The target was a DUF6950 domain-containing protein from Alphaproteobacteria.

Target sequence: MTLSKGPALAAWLDRAVDTPRAWGRHDCTLWPADWVVACGHDDPAVDWRGRYRTALGAARLAGRAGGLQALWQGGAEAAGLSTVARPRVGDVGLLPMATRWVGPRLSGLVGAICIGGGEWAVVTQDGLWLGRASPVQAWRTAWRTR

Starting antibody Fv, numbered sequentially along each chain: VH: QVQLQESGPGLVKPSETLSLTCTVSGFSLSSSPVHWVRQAPGKGLEWLGVILNERNQGYNTPFTSRLTISVDTSKNQFSLKLSSVTAADTAVYYCARFLFSGLAHWGQGTLVTVSS VL: EIVLTQSPDFQSVTPKEKVTITCRASQSIDYLFHWYQQKPDQSPKLLIKHISELQSGIPSRFSGSGSGTDFTLTINSLEAEDAATYYCQQALYSQLTFGQGTKLEIK

A model of the two together, with the target as the first chain:
Amino acid sequence: MTLSKGPALAAWLDRAVDTPRAWGRHDCTLWPADWVVACGHDDPAVDWRGRYRTALGAARLAGRAGGLQALWQGGAEAAGLSTVARPRVGDVGLLPMATRWVGPRLSGLVGAICIGGGEWAVVTQDGLWLGRASPVQAWRTAWRTR
Amino acid sequence: QVQLQESGPGLVKPSETLSLTCTVSGFSLSSSPVHWVRQAPGKGLEWLGVILNERNQGYNTPFTSRLTISVDTSKNQFSLKLSSVTAADTAVYYCARFLFSGLAHWGQGTLVTVSS
Amino acid sequence: EIVLTQSPDFQSVTPKEKVTITCRASQSIDYLFHWYQQKPDQSPKLLIKHISELQSGIPSRFSGSGSGTDFTLTINSLEAEDAATYYCQQALYSQLTFGQGTKLEIK
Repeated sequence: MTLSKGPALAAWLDRAVDTPRAWGRHDCTLWPADWVVACGHDDPAVDWRGRYRTALGAARLAGRAGGLQALWQGGAEAAGLSTVARPRVGDVGLLPMATRWVGPRLSGLVGAICIGGGEWAVVTQDGLWLGRASPVQAWRTAWRTR
Repeated sequence: QVQLQESGPGLVKPSETLSLTCTVSGFSLSSSPVHWVRQAPGKGLEWLGVILNERNQGYNTPFTSRLTISVDTSKNQFSLKLSSVTAADTAVYYCARFLFSGLAHWGQGTLVTVSS
Repeated sequence: EIVLTQSPDFQSVTPKEKVTITCRASQSIDYLFHWYQQKPDQSPKLLIKHISELQSGIPSRFSGSGSGTDFTLTINSLEAEDAATYYCQQALYSQLTFGQGTKLEIK
């Protein structure tokens, strides 16, 4: 049975709520990319998926790309995502966030999924962080049938 | 089976602090979201707040100055403290689980009466 | 704050009849909208999530519909055990709100 985008996102968020970060498998850069793929897009993380297993490895990858924003911009463009000024439910973005939530060396940015009402979800070592935030940059996800 | 059970005193005096505990049992309990909802006698449901983990809570606006929700993840115990109570805080207090797919699991509720 | 207003507040109903309860929101709601049933002296029970998706174990006589600001719970052929109070809910993370409730009694 195929869910519409909202219910699919809700189920996806509930599965992640108490799932701690695991670098290289379930983290603040890959989890939003996995959601983009679940929406039916090409993978925005082709240049970093499978290429690190630690926070330091992630930071090195981001640094070589010119920072996490540059890395995500390149991946989002390759996956066909358009930038947006006003995020909607299910869009992805980069948030400024304290390192205690996401670990060191990511330049204070984290990947996130918009959940509505100006609120966002971020994978952290404690599971999901949820709260109001303003993204540095955001991209539109479509809901595509396979 | 996952179960939630509220516990605490049945009677609290006005101006004091109401303290409740919700204990969650079952598998994979280290960091589950818990909501607190109350219901005054003969009245409707009122959401108080939610806690995802030690660092992430949300509170209903009228309660932000009086309400603290916390968790001890080693014991899977969630706590509610409501300060400066009055008779208006007399209610059945529930804890409930899940977040984006509705409140699917509820405790039995515990009545707290605020009276001299 | 999103205010949810249910209608009616109370309805006396006959078994086998179709019952409709409405919920109107003060602002548009996307997907985080749910219905609950509460029988006397019991905890609330989730009936319908995400507007129209039946929770596991809920009889098919219950259905939900709506969009934007207007939502409806329908009981197609009422049974005596459906006497209860019904609540709608919007569930945005930072503030959840419930409707004031609709009480159904059997007459």

Nothing was measured in a laboratory: every structure was predicted, and every effect was judged from the computed interface.

Round 1 made the edit VH L99->E, and predicted binding was much weaker. The leucine, in CDR-H3, had rested against target L130, whereas the glutamate variant could not be placed reliably on the target. With no trustworthy new contacts to read, one plausible explanation was that a negative charge fitted poorly near the greasy L130 and the acidic target D14. The starting design remained the template, the best design so far and the base for the next edit.

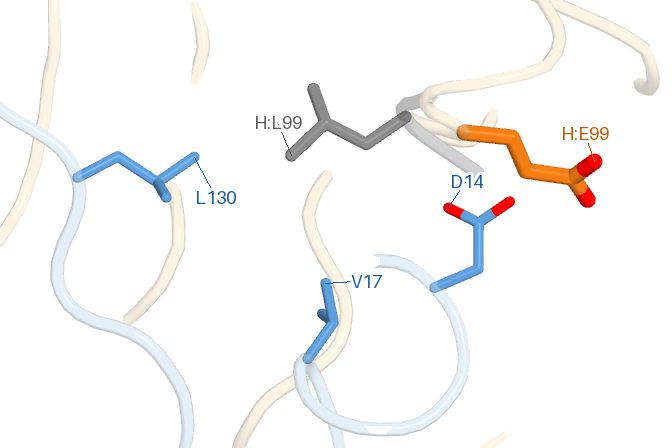
VH L99->E near target D14, V17 and L130, with the old side chain gray, the new one orange and target residues blue. Here and below, any dashes link polar atoms that lie close in one sampled model; the text counts only contacts that most of the models share.

In round 2, VH F100->I sharply decreased predicted affinity and was discarded. The phenylalanine had reached across target A10, L13, D14 and V17 on a helix and I115 and L130 on strands. Isoleucine kept the backbone hydrogen bond to D14 but packed against only A10 and L13. Being hydrophobic was apparently not enough when the side chain was too short to span this surface.

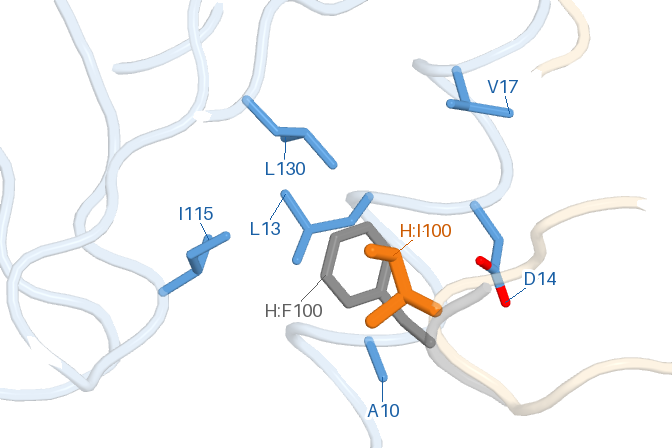
VH F100->I among target A10, L13, D14, V17, I115 and L130.

With VL Y93->F in round 3, the modelled interaction got stronger. The tyrosine, in CDR-L3, had lain against target E119 and L130. Phenylalanine stayed on L130 and formed a backbone hydrogen bond to E119, although VH S101 lost its backbone bond to target D14. Removing the hydroxyl may have let the ring and its loop settle more comfortably against the strands. The variant became the template.

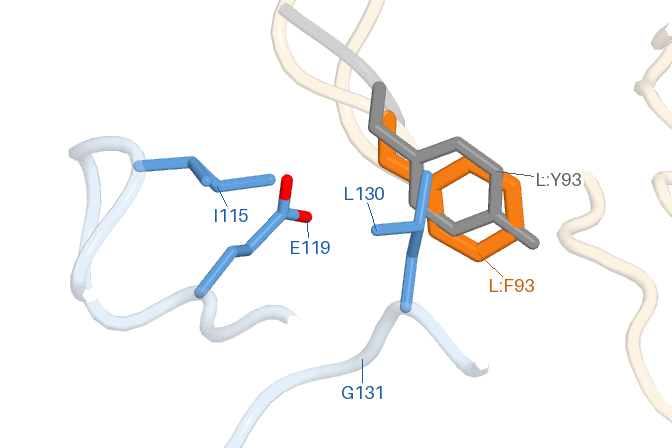
VL Y93->F beside target I115, E119, L130 and G131.

Round 4 tried VL H50->A, and predicted affinity decreased. The CDR-L2 histidine had covered P7 and A10 on the target helix, while alanine reached only P7. VL Y31 also lost its contact with A10 and its hydrogen bond to the target I115 backbone, and VH N56 came away from target W129. A new contact from VL Y31 to target K5 and the restored VH S101 backbone bond apparently did not compensate, so the histidine stayed.

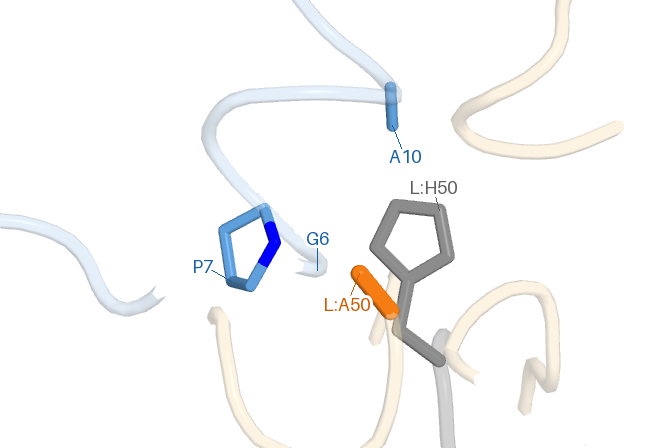
VL H50->A next to target G6, P7 and A10.

VL L92->N, in round 5, left predicted binding about the same. Leucine had sat against target G116 and G117, and asparagine only brushed those glycines and target E119. Since loosening this contact cost so little, it probably contributed little. The template was unchanged.

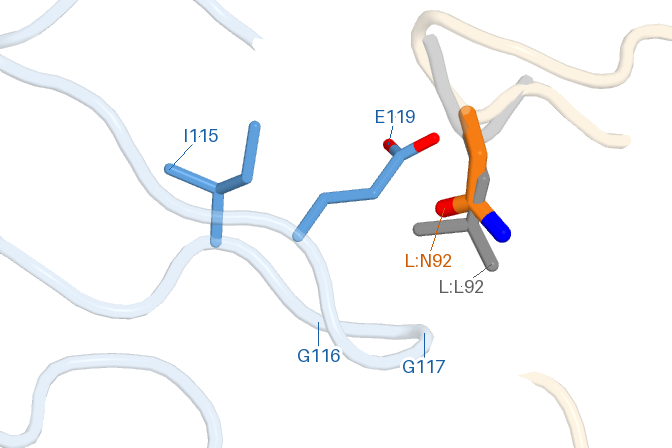
VL L92->N with target I115, G116, G117 and E119.

Round 6 introduced VH F100->Q, and the modelled interaction got far weaker. In the template, the ring had touched target A10, L13, D14, V17 and L130; with glutamine, no dependable arrangement of the complex emerged. A flexible, polar amide was presumably a poor substitute for a ring on this largely nonpolar patch. The edit was dropped.

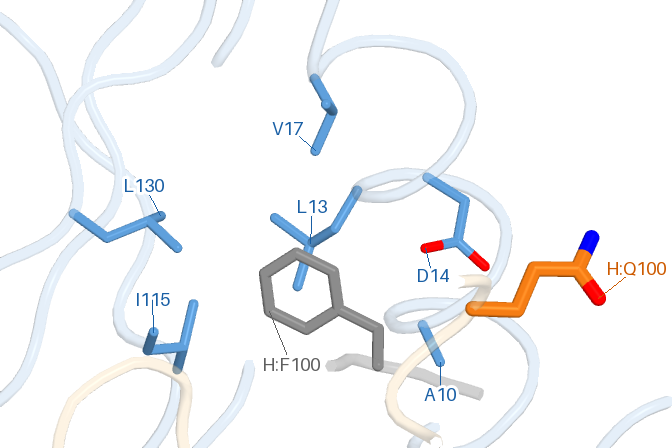
VH F100->Q, with the variant laid onto the earlier design's pose, among target A10, L13, D14, V17, I115 and L130.

Round 7 combined VH Q57->I with VL L96->S, and predicted affinity increased. Neither position touched the target consistently, before or after. Elsewhere, VH L52 picked up target L128 and VL L92 lost target G116. These contacts did not clearly explain the gain, and neither edit could be credited alone. Both entered the template.

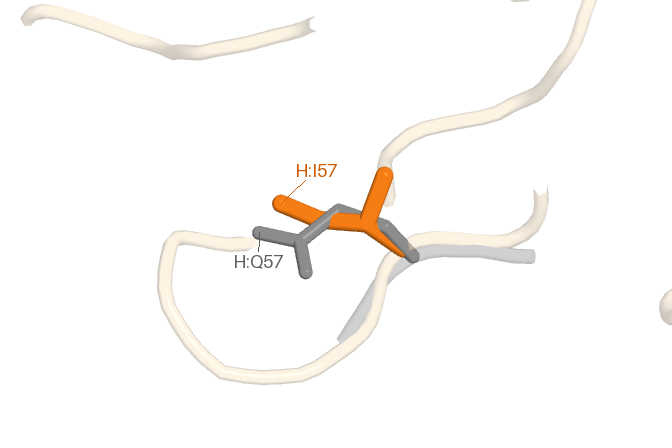
VH Q57->I, with no target residue close enough to be drawn.

After VH F100->Y in round 8, predicted affinity was essentially unchanged. Tyrosine retained target A10, L13 and L130 and the backbone bond to D14, and traded packing against D14 and V17 for I115. VH L52 shifted from target L128 to V17, and VH N56 stopped packing against L130. Set beside isoleucine and glutamine, this suggested that the aromatic ring was what mattered. The template kept phenylalanine.

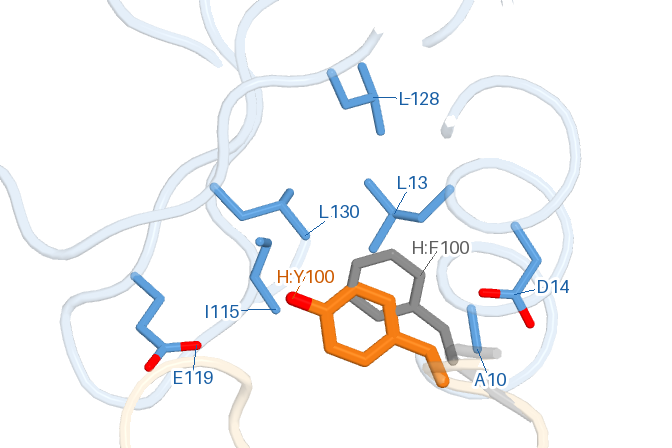
VH F100->Y among target A10, L13, D14, I115, E119, L128 and L130.

Round 9 paired VH R55->K with VH S101->K, and the modelled interaction held steady. At VH 55, lysine preserved the salt bridge to target D126 and leaned on that residue instead of target W101. At VH 101, lysine kept the backbone bond to target D14 and replaced serine's side-chain hydrogen bond with packing. Retaining the salt bridge and the backbone bond may have been why the pair was tolerated. Neither edit was carried forward.

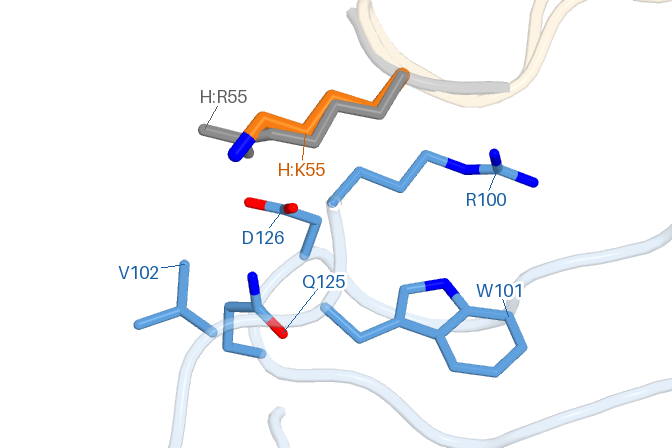
VH R55->K near target R100, W101, V102, Q125 and D126.

In round 10, VH L29->A made no appreciable difference to predicted binding. Neither leucine nor alanine at this CDR-H1 position had a lasting contact with the target, consistent with a site outside the interface. The template stayed as it was.

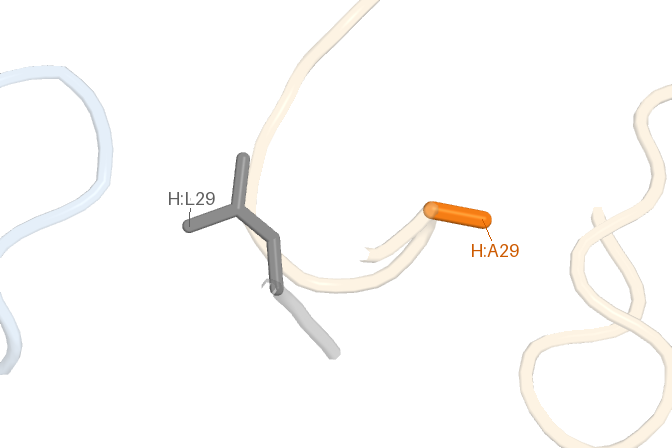
VH L29->A, with the old binder laid onto the new pose and no target residue near enough to be drawn.

Round 11 tested VH L99->R, and predicted binding was stronger. In the template, leucine only grazed target D14. Arginine lay against D14 and formed a salt bridge with target D18. VH N53 also gained a hydrogen bond to the target D126 backbone and VL E53 reached target P7, while VH N56 lost its packing against target L130. A positive charge seemed to suit the two aspartates on this helix face, which also fitted the result with glutamate in round 1. This variant took over as the template.

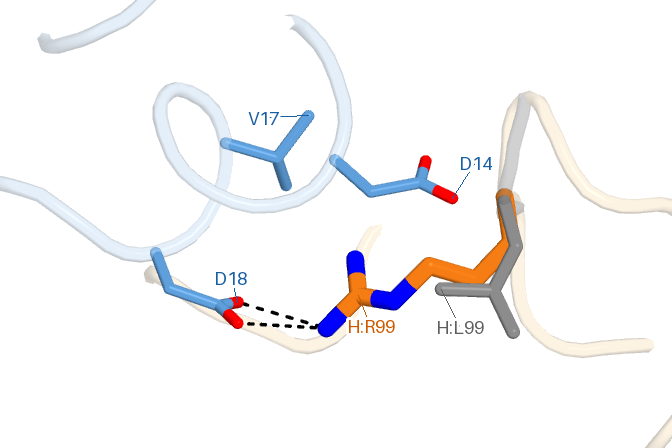
VH L99->R beside target D14, V17 and D18.

VH S31->R followed in round 12, with predicted affinity staying level. Serine had touched target D18; arginine kept that contact, hydrogen-bonded to the D18 backbone and extended to target P20. VH F98 gained target V17, and VL E53 lost target P7. The added contacts may have only offset the cost of ordering a long side chain, and the edit was not kept.

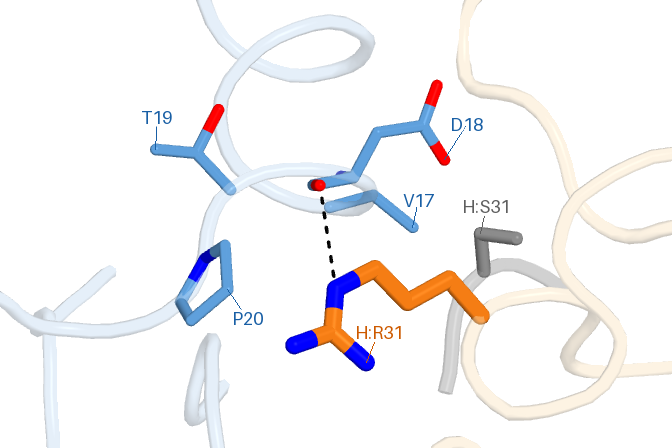
VH S31->R alongside target V17, D18, T19 and P20.

When round 13 made the edit VL Q95->P, the modelled interaction got weaker. Glutamine had only skimmed target E119, and proline made no persistent contact. Its neighbours shifted, however: VL L92 left target G117 and E119 for G116, VL F93 gained G117, and VL D30 lost target V89. Proline restricts the backbone, so it may have bent CDR-L3 into a less suitable shape. Glutamine was retained.

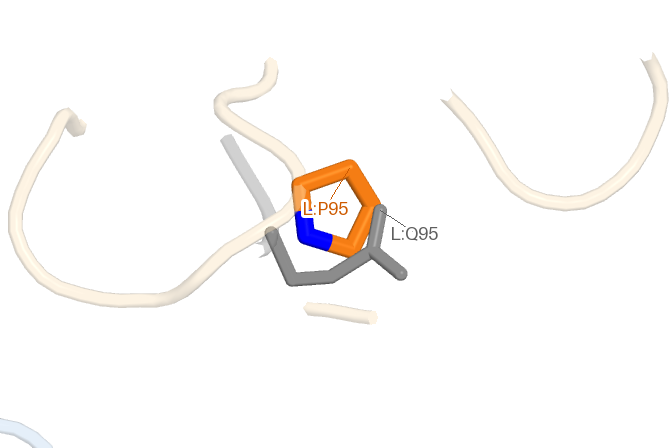
VL Q95->P, with no target residue within drawing range.

Round 14 brought VH S30->Y, and predicted binding was neither stronger nor weaker. Serine had hardly reached target V17, whereas tyrosine spread over target D18, T19 and P20. As in round 12, covering more of this stretch appeared to add little, and the template did not change.

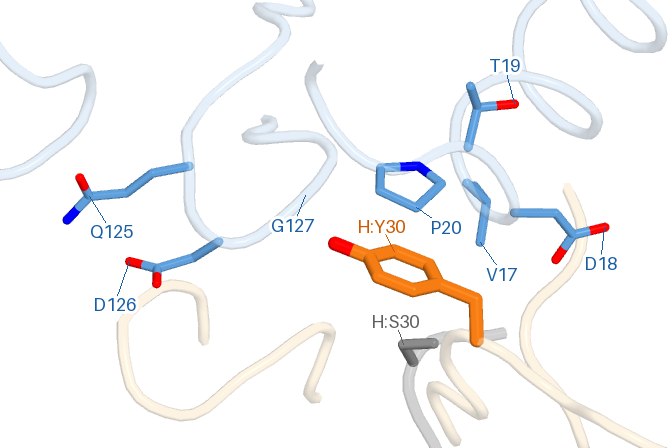
VH S30->Y, with the old binder laid onto the new pose, near target V17 to P20 and Q125 to G127.

Round 15 joined VH R99->N with VL L92->T, and predicted affinity decreased steeply. Asparagine still touched target D14 but lost the salt bridge to D18. Threonine gave up leucine's packing against target G117 and E119, keeping only a faint touch on E119. The VH S101 backbone bond to D14 and the VL Y31 contact with target A10 also went, though VH N56 regained target L130. Rounds 5 and 11 made the lost charge the likelier cause, but the two edits were not tested separately. Both were rejected.

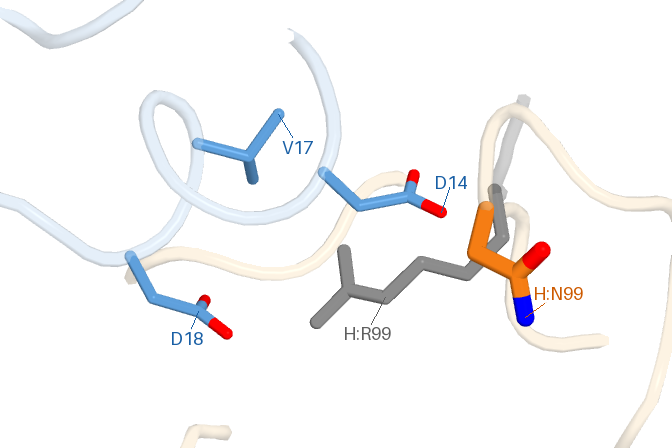
VH R99->N near target D14, V17 and D18.

The best design overall was the template from round 11, carrying VH Q57->I, VH L99->R, VL Y93->F and VL L96->S. Its predicted binding was far stronger than that of the start, and its interface was modelled with confidence.

Final sequence: VH: QVQLQESGPGLVKPSETLSLTCTVSGFSLSSSPVHWVRQAPGKGLEWLGVILNERNIGYNTPFTSRLTISVDTSKNQFSLKLSSVTAADTAVYYCARFRFSGLAHWGQGTLVTVSS VL: EIVLTQSPDFQSVTPKEKVTITCRASQSIDYLFHWYQQKPDQSPKLLIKHISELQSGIPSRFSGSGSGTDFTLTINSLEAEDAATYYCQQALFSQSTFGQGTKLEIK

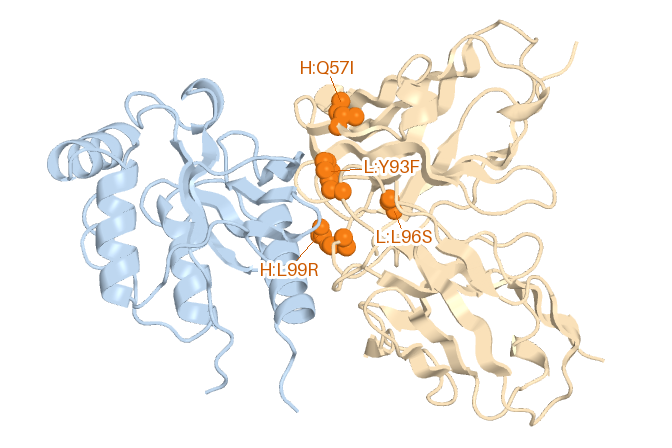
The whole final complex, with the target pale blue, the binder pale orange and side chains that differ from the start shown as orange spheres.

The predictions favored a binder with an aromatic ring, F or Y, at VH 100, bridging the target helix around A10 and L13 and the strand residues I115 and L130. Next to it, they favored arginine at VH 99, facing target D14 and D18. In the light chain, phenylalanine was preferred to tyrosine at VL 93, against target L130, and histidine to alanine at VL 50, over target P7 and A10. VH I57 and VL S96 helped as a pair, for reasons the contacts left open.

Polar links surrounded this core: a positive side chain at VH 55 met target D126, VH 101 bonded to target D14, and VL 93 and 94 bonded to target E119. VL Y31 and VH N56 held the target backbone, though neither was varied. Larger side chains at VH 30 and 31 brought no predicted gain. The predictions argued against an acidic residue at VH 99, and probably against losing its positive charge, as well as against a nonaromatic residue at VH 100, a trimmed side chain at VL 50 and proline at VL 95.